Interface Preferences of a Nanobody Directed at a Bro-N Domain-Containing Protein

The target is a Bro-N domain-containing protein from Bacillales, and the sequence used here may represent a single domain of it.

Target sequence: MAAEQRLSQVLTKKLGYYVPISEIGYETIWFMKDEVDNKLIPPQIIEHLAQPIIANSASFTDADGNYYLVIIIEIGLPEPYEVWLVNDEIVSDFLGDVD

Starting nanobody (VHH) sequence: QLQLVESGGGLVQPGGSLRLSCAASLFHYIVYAMAWVRQPHGKGLEYIATISHTGSSTWYSDSVKGRFTISRDNAKNTLYLQMNSLKPEDTAMYYCAKTSTYPRTEESISYKGQGTQVTVSS

A model of the two together, with the target as the first chain:
Amino acid sequence: MAAEQRLSQVLTKKLGYYVPISEIGYETIWFMKDEVDNKLIPPQIIEHLAQPIIANSASFTDADGNYYLVIIIEIGLPEPYEVWLVNDEIVSDFLGDVD
Amino acid sequence: QLQLVESGGGLVQPGGSLRLSCAASLFHYIVYAMAWVRQPHGKGLEYIATISHTGSSTWYSDSVKGRFTISRDNAKNTLYLQMNSLKPEDTAMYYCAKTSTYPRTEESISYKGQGTQVTVSS
Repeated sequence: MAAEQRLSQVLTKKLGYYVPISEIGYETIWFMKDEVDNKLIPPQIIEHLAQPIIANSASFTDADGNYYLVIIIEIGLPEPYEVWLVNDEIVSDFLGDVD
Repeated sequence: QLQLVESGGGLVQPGGSLRLSCAASLFHYIVYAMAWVRQPHGKGLEYIATISHTGSSTWYSDSVKGRFTISRDNAKNTLYLQMNSLKPEDTAMYYCAKTSTYPRTEESISYKGQGTQVTVSS
């Protein structure tokens, strides 16, 4: 629910039209701490997490065929960690002015 | 629309080899662990191999360990299963599966392709 709301809010602003939660996919993704790509989850985040890492993800595909995914990790952290992917690529500056 | 398309199955003699491929499209393939699961006719699903999202870690069931090798090419969004020293008991429908979790249960599979048949007989 939180990941879907986050994706809806961010994409509605980014795309310029309302992206309803009903069109957003959700799933939990589990990572093993010694197997995860550090570009996806940096070591300074990993060191605070339990094994396995349990992440929430939300996804949306727009009418042009672009795929958006947010992965959010909250448990064990003082503030949530987020990483954004568009078309299979991590986009470090995706949020820009949204927040 | 998420797609997993298996290929490479067929009829092979005991002791033979096959290489299965799974083409993945329309999802963020690189963030998911993947699995090969199989279903012998009239039986339940069996996990046979899993691979972590980077390819750095693998698991094999005791029934295939030492004979089968799972691999992935994240640049091509493709999953592979090299099957060597095939036995009649390996006869089954083989499925590529997107999994989001450990442990290895049917509930861990978020999507499974249509499958490719492997038949090992004289």

The site spans several strands and adjoining loops, where the target's hydrophobic I29, W30, F31, L40, Y67, L69, I71 and L85 are accompanied by its acidic E27, E35, D37 and D88. The starting binder meets the hydrophobic surface chiefly through H28 and V31, the loop from E35 to D37 through S52, H53, T54 and S57, and target E27 through Y32 and K98. Numbering is sequential along each chain and follows no antibody scheme. All structures and outcomes come from computational prediction, with nothing measured in an assay.

1. The first candidate, S100L, ranks far lower than the start. Binder S100 only grazes target W30, and with leucine there the complex can no longer be modelled reliably, leaving no new contacts to explain the drop.

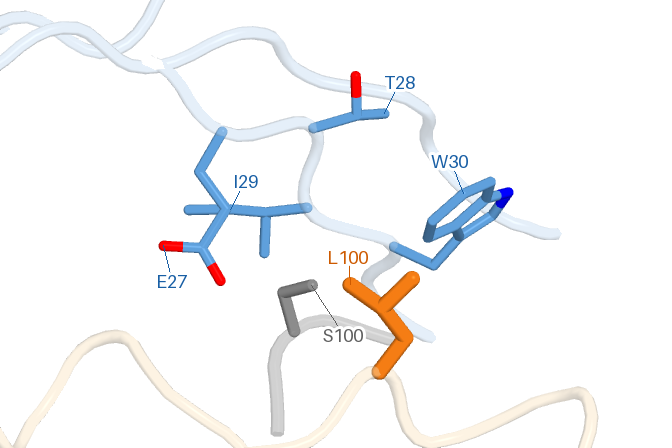
S100L, with the old side chain in gray, the new one in orange and target E27, T28, I29 and W30 in blue. The close-ups each come from a single predicted structure, whose polar contacts are dashed; some don't hold up in repeat predictions, and the text doesn't count them.

2. I30S + P103E is predicted to be beneficial and becomes the best design so far. Binder position 30 gives up marginal contact with target L85 and D88, while E103 lies against target W30 as the proline did. Binder V31 now reaches target F31, and binder Y102 reaches target M32. This added packing may explain the gain, which cannot be assigned to either edit.

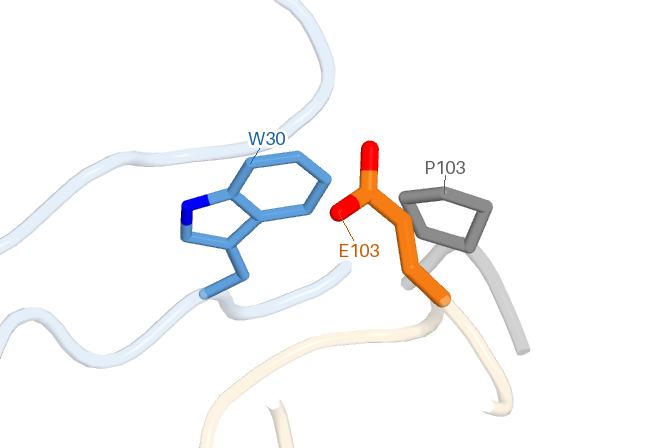
P103E beside target W30.

3. With V31I + S52I, predicted affinity decreases sharply. Binder I31 keeps target L69 but trades F31 and I71 for L40. Binder I52 sets a nonpolar group against target E35, whose backbone loses its hydrogen bond from binder T54. Either disturbance could be responsible.

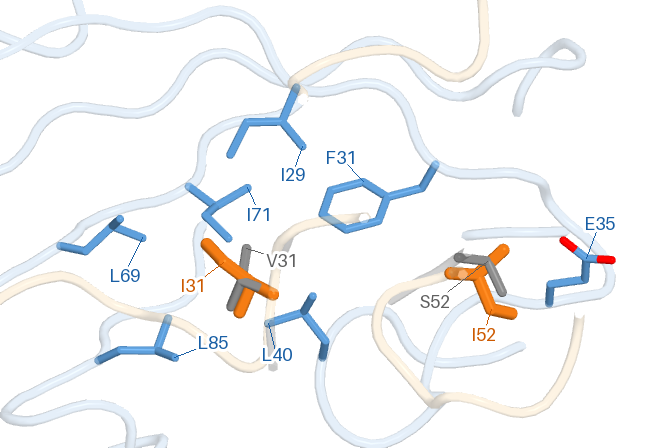
V31I + S52I among target F31, E35, L40, L69 and I71.

4. L26Y is predicted to be neutral and is not retained. Binder L26 rests on target Y67, whereas the tyrosine only brushes T61, G65 and Y67, suggesting that this packing contributes little.

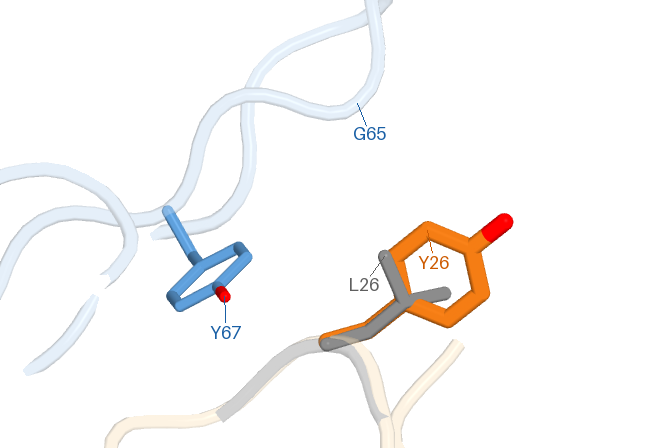
L26Y near target G65 and Y67.

5. H28M + E103Y is predicted to be strongly deleterious. Binder M28 still meets target Y67, L69 and L85 but lacks the histidine's hydrogen bond to the N87 backbone. Binder position 103 also lets go of target W30, and binder V31 of target F31, so the cost may be shared.

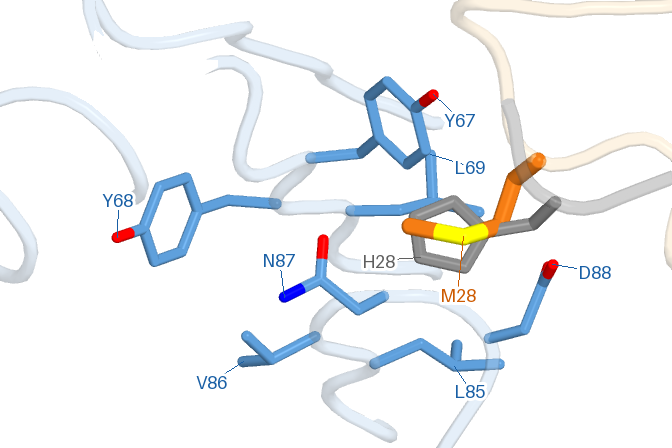
H28M with target Y67 to L69 and L85 to D88.

6. L26V + S110K ranks far below the best design so far. Before the edits, binder L26 lies on target Y67 and binder S110 skims target E27. Although lysine might seem to suit a nearby glutamate, no dependable binding arrangement emerges, and the cause remains unresolved.

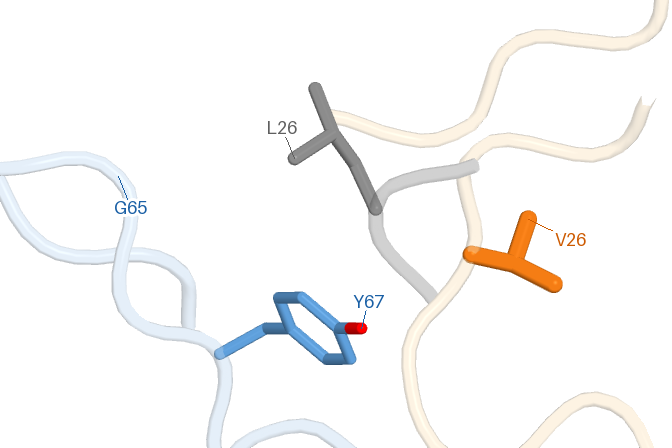
L26V, laid onto the earlier design's pose, near target G65 and Y67.

7. H28S is predicted to boost binding and is carried forward. The binder gives up the histidine's packing against target Y67, Y68, L69 and L85 and its hydrogen bond to the N87 backbone. In exchange, binder S28 sits against target D88, and binder S30 hydrogen-bonds to that aspartate through both backbone and side chain. The smaller residue plausibly lets the loop settle around D88, putting the earlier I30S edit to use.

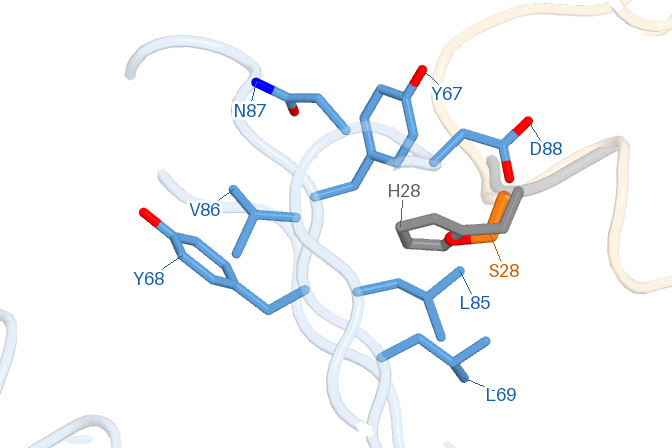
H28S with target Y67, L69, L85, N87 and D88.

8. Predicted affinity increases with V31I + S100I, and both edits join the best design so far. Binder I31 keeps target L69 and I71 while exchanging F31 for L40. Binder I100 preserves the main-chain hydrogen bond with target W30 and adds packing against E27 and I29, although binder Y32 stops packing against E27. Better coverage of this strand is a reasonable explanation, but neither edit is tested alone.

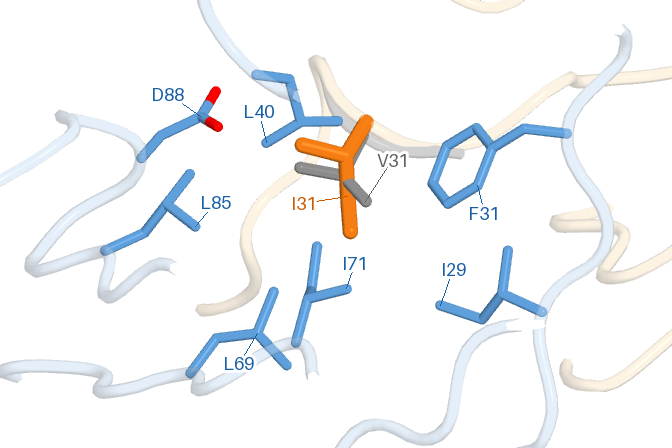
V31I among target I29, F31, L40, L69 and I71.

9. H53V is predicted to diminish binding greatly. Binder H53 fits against target F31, V36 and D37 and hydrogen-bonds to the D37 backbone, whereas valine, short and without a polar group, scarcely reaches E35. The backbone bond from binder S30 to target D88 also disappears, suggesting that the histidine helps position the wider interface.

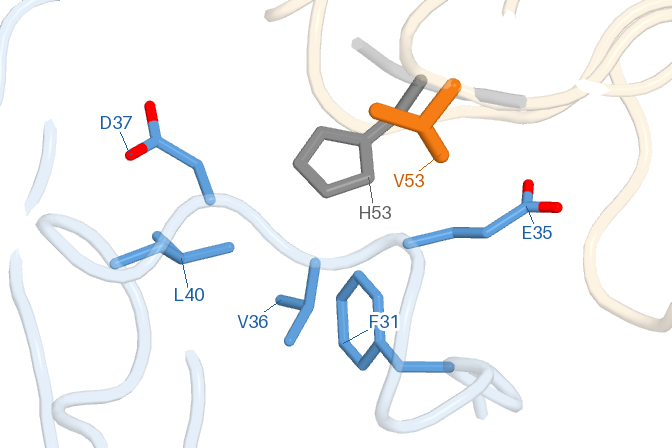
H53V facing target F31, E35, V36 and D37.

10. The candidate S28Y + H53Y ranks much lower. Binder Y53 hydrogen-bonds to the target backbone from E35 to D37, and binder Y28 adds contact with target L69 and L85. However, binder S30 loses its hydrogen bonds to target D88, and binder L26 leaves target G65. The new contacts apparently fail to compensate, though the effect of Y53 alone is unknown.

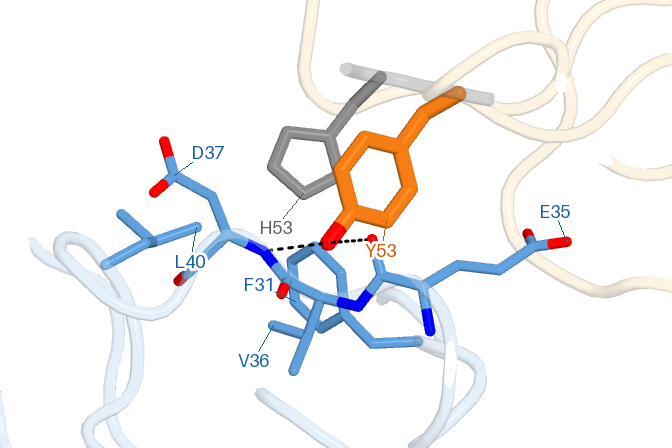
H53Y with target F31, E35, V36, D37 and L40.

11. Y29F + T101S is predicted to be deleterious. Local contacts offer little explanation, since binder position 29 still grazes target D88 and position 101 still rests on target W30. Elsewhere, binder L26 separates from target G65 and binder I100 from target I29, which may reflect an indirect change in loop shape.

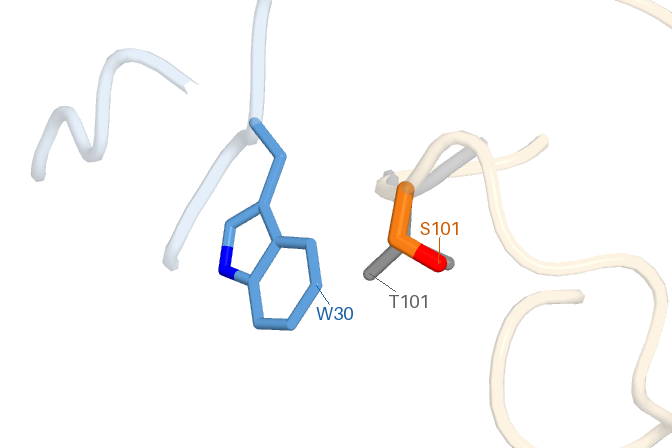
T101S beside target W30.

12. S28F causes a large decrease in predicted affinity. The phenylalanine adds target Y67, L69 and L85 to the serine's contact with D88, but binder S30 loses its backbone bond to D88, and binder L26 and I100 each lose packing. As a single edit, it supports the inference that bulk at position 28 displaces more valuable interactions.

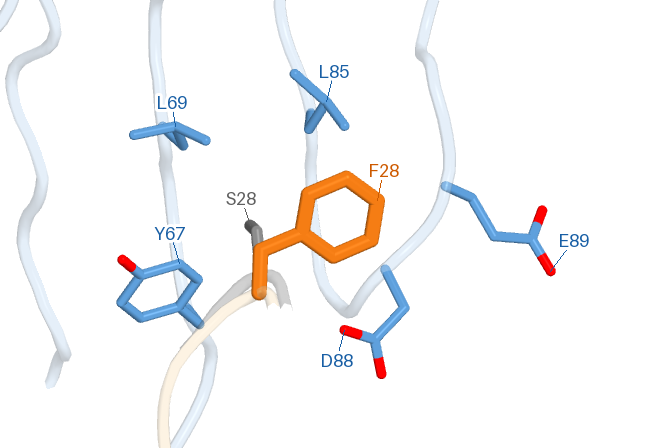
S28F among target Y67, L69, L85 and D88.

13. H53S + I100T ranks lower than the best design so far. Binder S53 has only a faint contact with target E35 in place of the histidine's hold on F31, V36 and D37. Binder T100 keeps the main-chain bond with target W30 but no longer covers E27 and I29. Both smaller side chains shed contacts, and either may contribute.

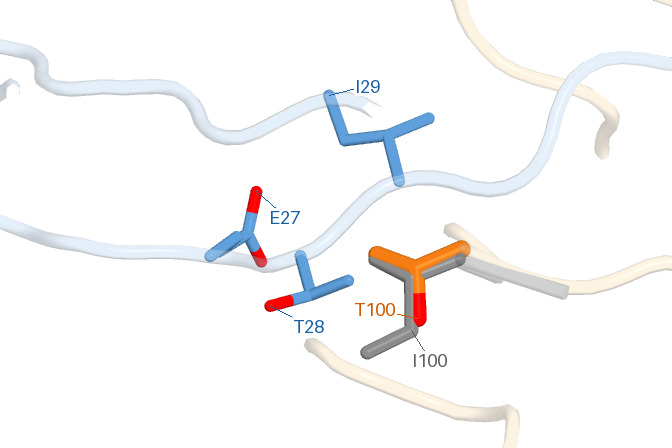
I100T alongside target E27, T28 and I29.

14. For S52H + Y102N, the predicted effect is severely deleterious. Binder S52 had rested against target E35, and binder Y102 against target W30, M32 and P52. The candidate cannot be placed on the target with confidence, so crowding at 52 and the missing aromatic ring at 102 remain conjectures.

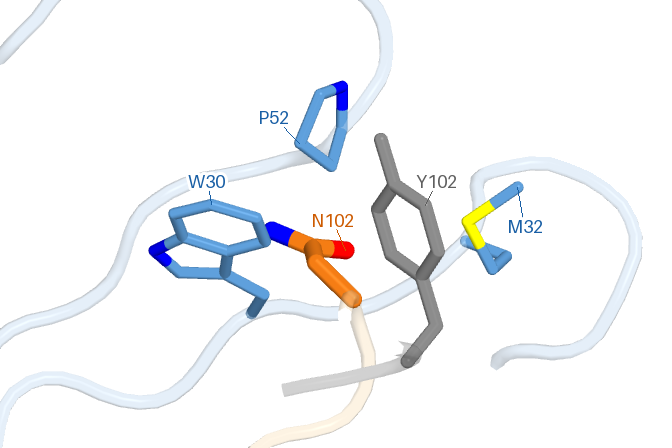
Y102N, superimposed on the earlier design's pose, with target W30, M32 and P52.

15. Predicted affinity decreases steeply with S28D + I100L, and no reliable complex results. Aspartate would put a negative charge where binder S28 meets the acidic target D88, while leucine may fit target E27 and I29 less well than the β-branched isoleucine. The first candidate, also carrying L100, fares similarly, but the present edits cannot be separated.

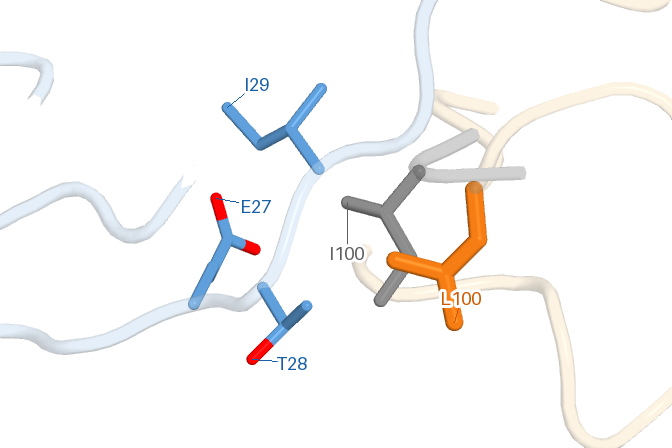
I100L, laid onto the earlier design's pose, alongside target E27, T28 and I29.

16. T54H + S110H ranks far lower. In the best design so far, binder T54 lies against target D37 and binder S110 hydrogen-bonds to target E27. Histidine may be too large for either place, although the modelled arrangement is too uncertain to show this.

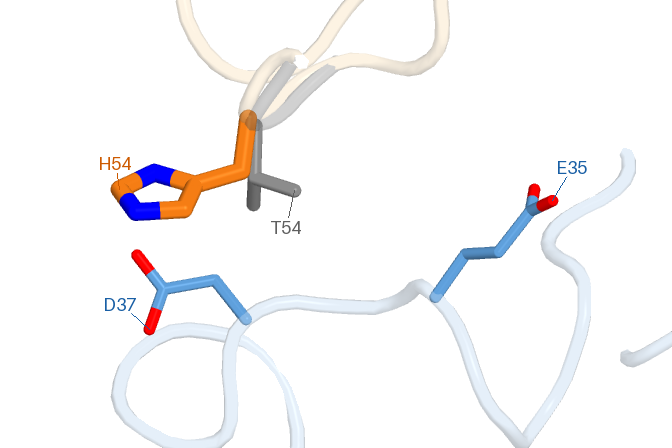
T54H, superimposed on the earlier design's pose, near target E35 and D37.

17. F27Y is predicted to diminish binding substantially. Binder F27 hardly meets target Y67, whereas tyrosine packs against it and hydrogen-bonds to the G65 backbone. Binder S28 switches from packing to hydrogen bonding with target D88, but binder S30 loses its backbone bond there and binder L26 leaves G65. The added hydroxyl seems to draw the loop into a less favorable position.

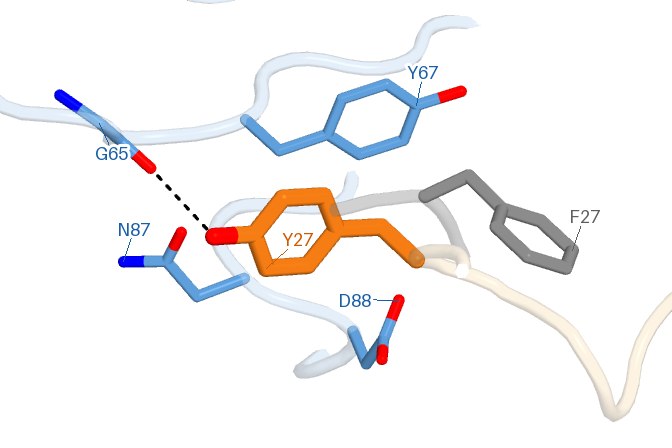
F27Y with target G65, Y67, N87 and D88.

18. L26Y + S28Y is predicted to be highly deleterious. Binder Y26 loses the leucine's contact with target G65 and finds no stable replacement. Binder Y28 gains target L69, L85 and a bond to the D88 backbone, yet binder S30 no longer bonds to D88 and binder I31 leaves target L40. Since L26Y is neutral in an earlier background, bulk at 28 is the likelier cause.

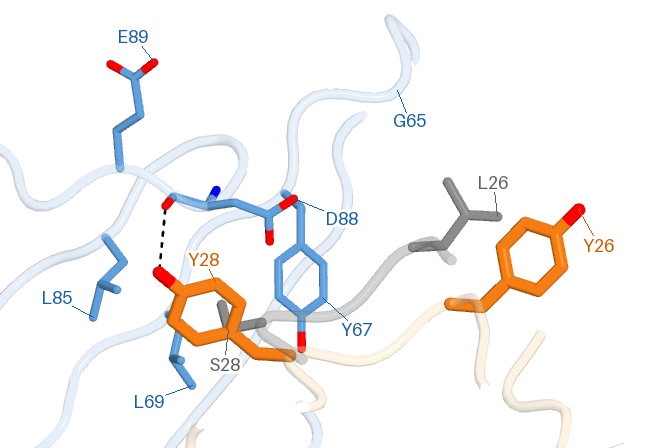
L26Y + S28Y among target G65, Y67, L69, L85 and D88.

The best design overall is candidate 8, which carries H28S + I30S + V31I + S100I + P103E. It ranks far higher than the start, and its interface is predicted with confidence.

Final sequence: QLQLVESGGGLVQPGGSLRLSCAASLFSYSIYAMAWVRQPHGKGLEYIATISHTGSSTWYSDSVKGRFTISRDNAKNTLYLQMNSLKPEDTAMYYCAKTITYERTEESISYKGQGTQVTVSS

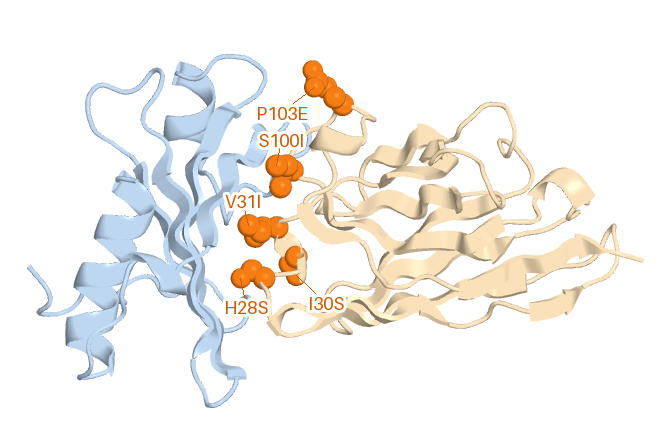
The whole final complex, with the target in pale blue, the binder in pale orange and side chains that differ from the start as orange spheres.

The predictions favor a binder that meets this target's acidic residues with polar groups and its hydrophobic strands with closely fitting side chains. In the binder's first loop, serines at 28 and 30 engage target D88, while an aliphatic residue at 31 covers target L40, L69 and I71. In the second, histidine at 53 combines packing with a bond to the target D37 backbone, flanked by the small polar S52, T54 and S57. In the third, isoleucine at 100 lies along target E27 and I29, and T101, the aromatic Y102 and E103 gather around target W30. Binder Y32 and S110 hydrogen-bond to target E27, which also forms a salt bridge with binder K98.

The predictions disfavor bulky residues at binder position 28, tyrosine at 27, valine at 53 and leucine at 100. Paired edits suggest, less firmly, avoiding an acid at 28, serine at 53 and larger residues at 52, 54 and 110. Added contacts alone are a poor guide, since every candidate seen to lose the backbone hydrogen bond from binder S30 to target D88 ranks far lower, whatever it gains elsewhere.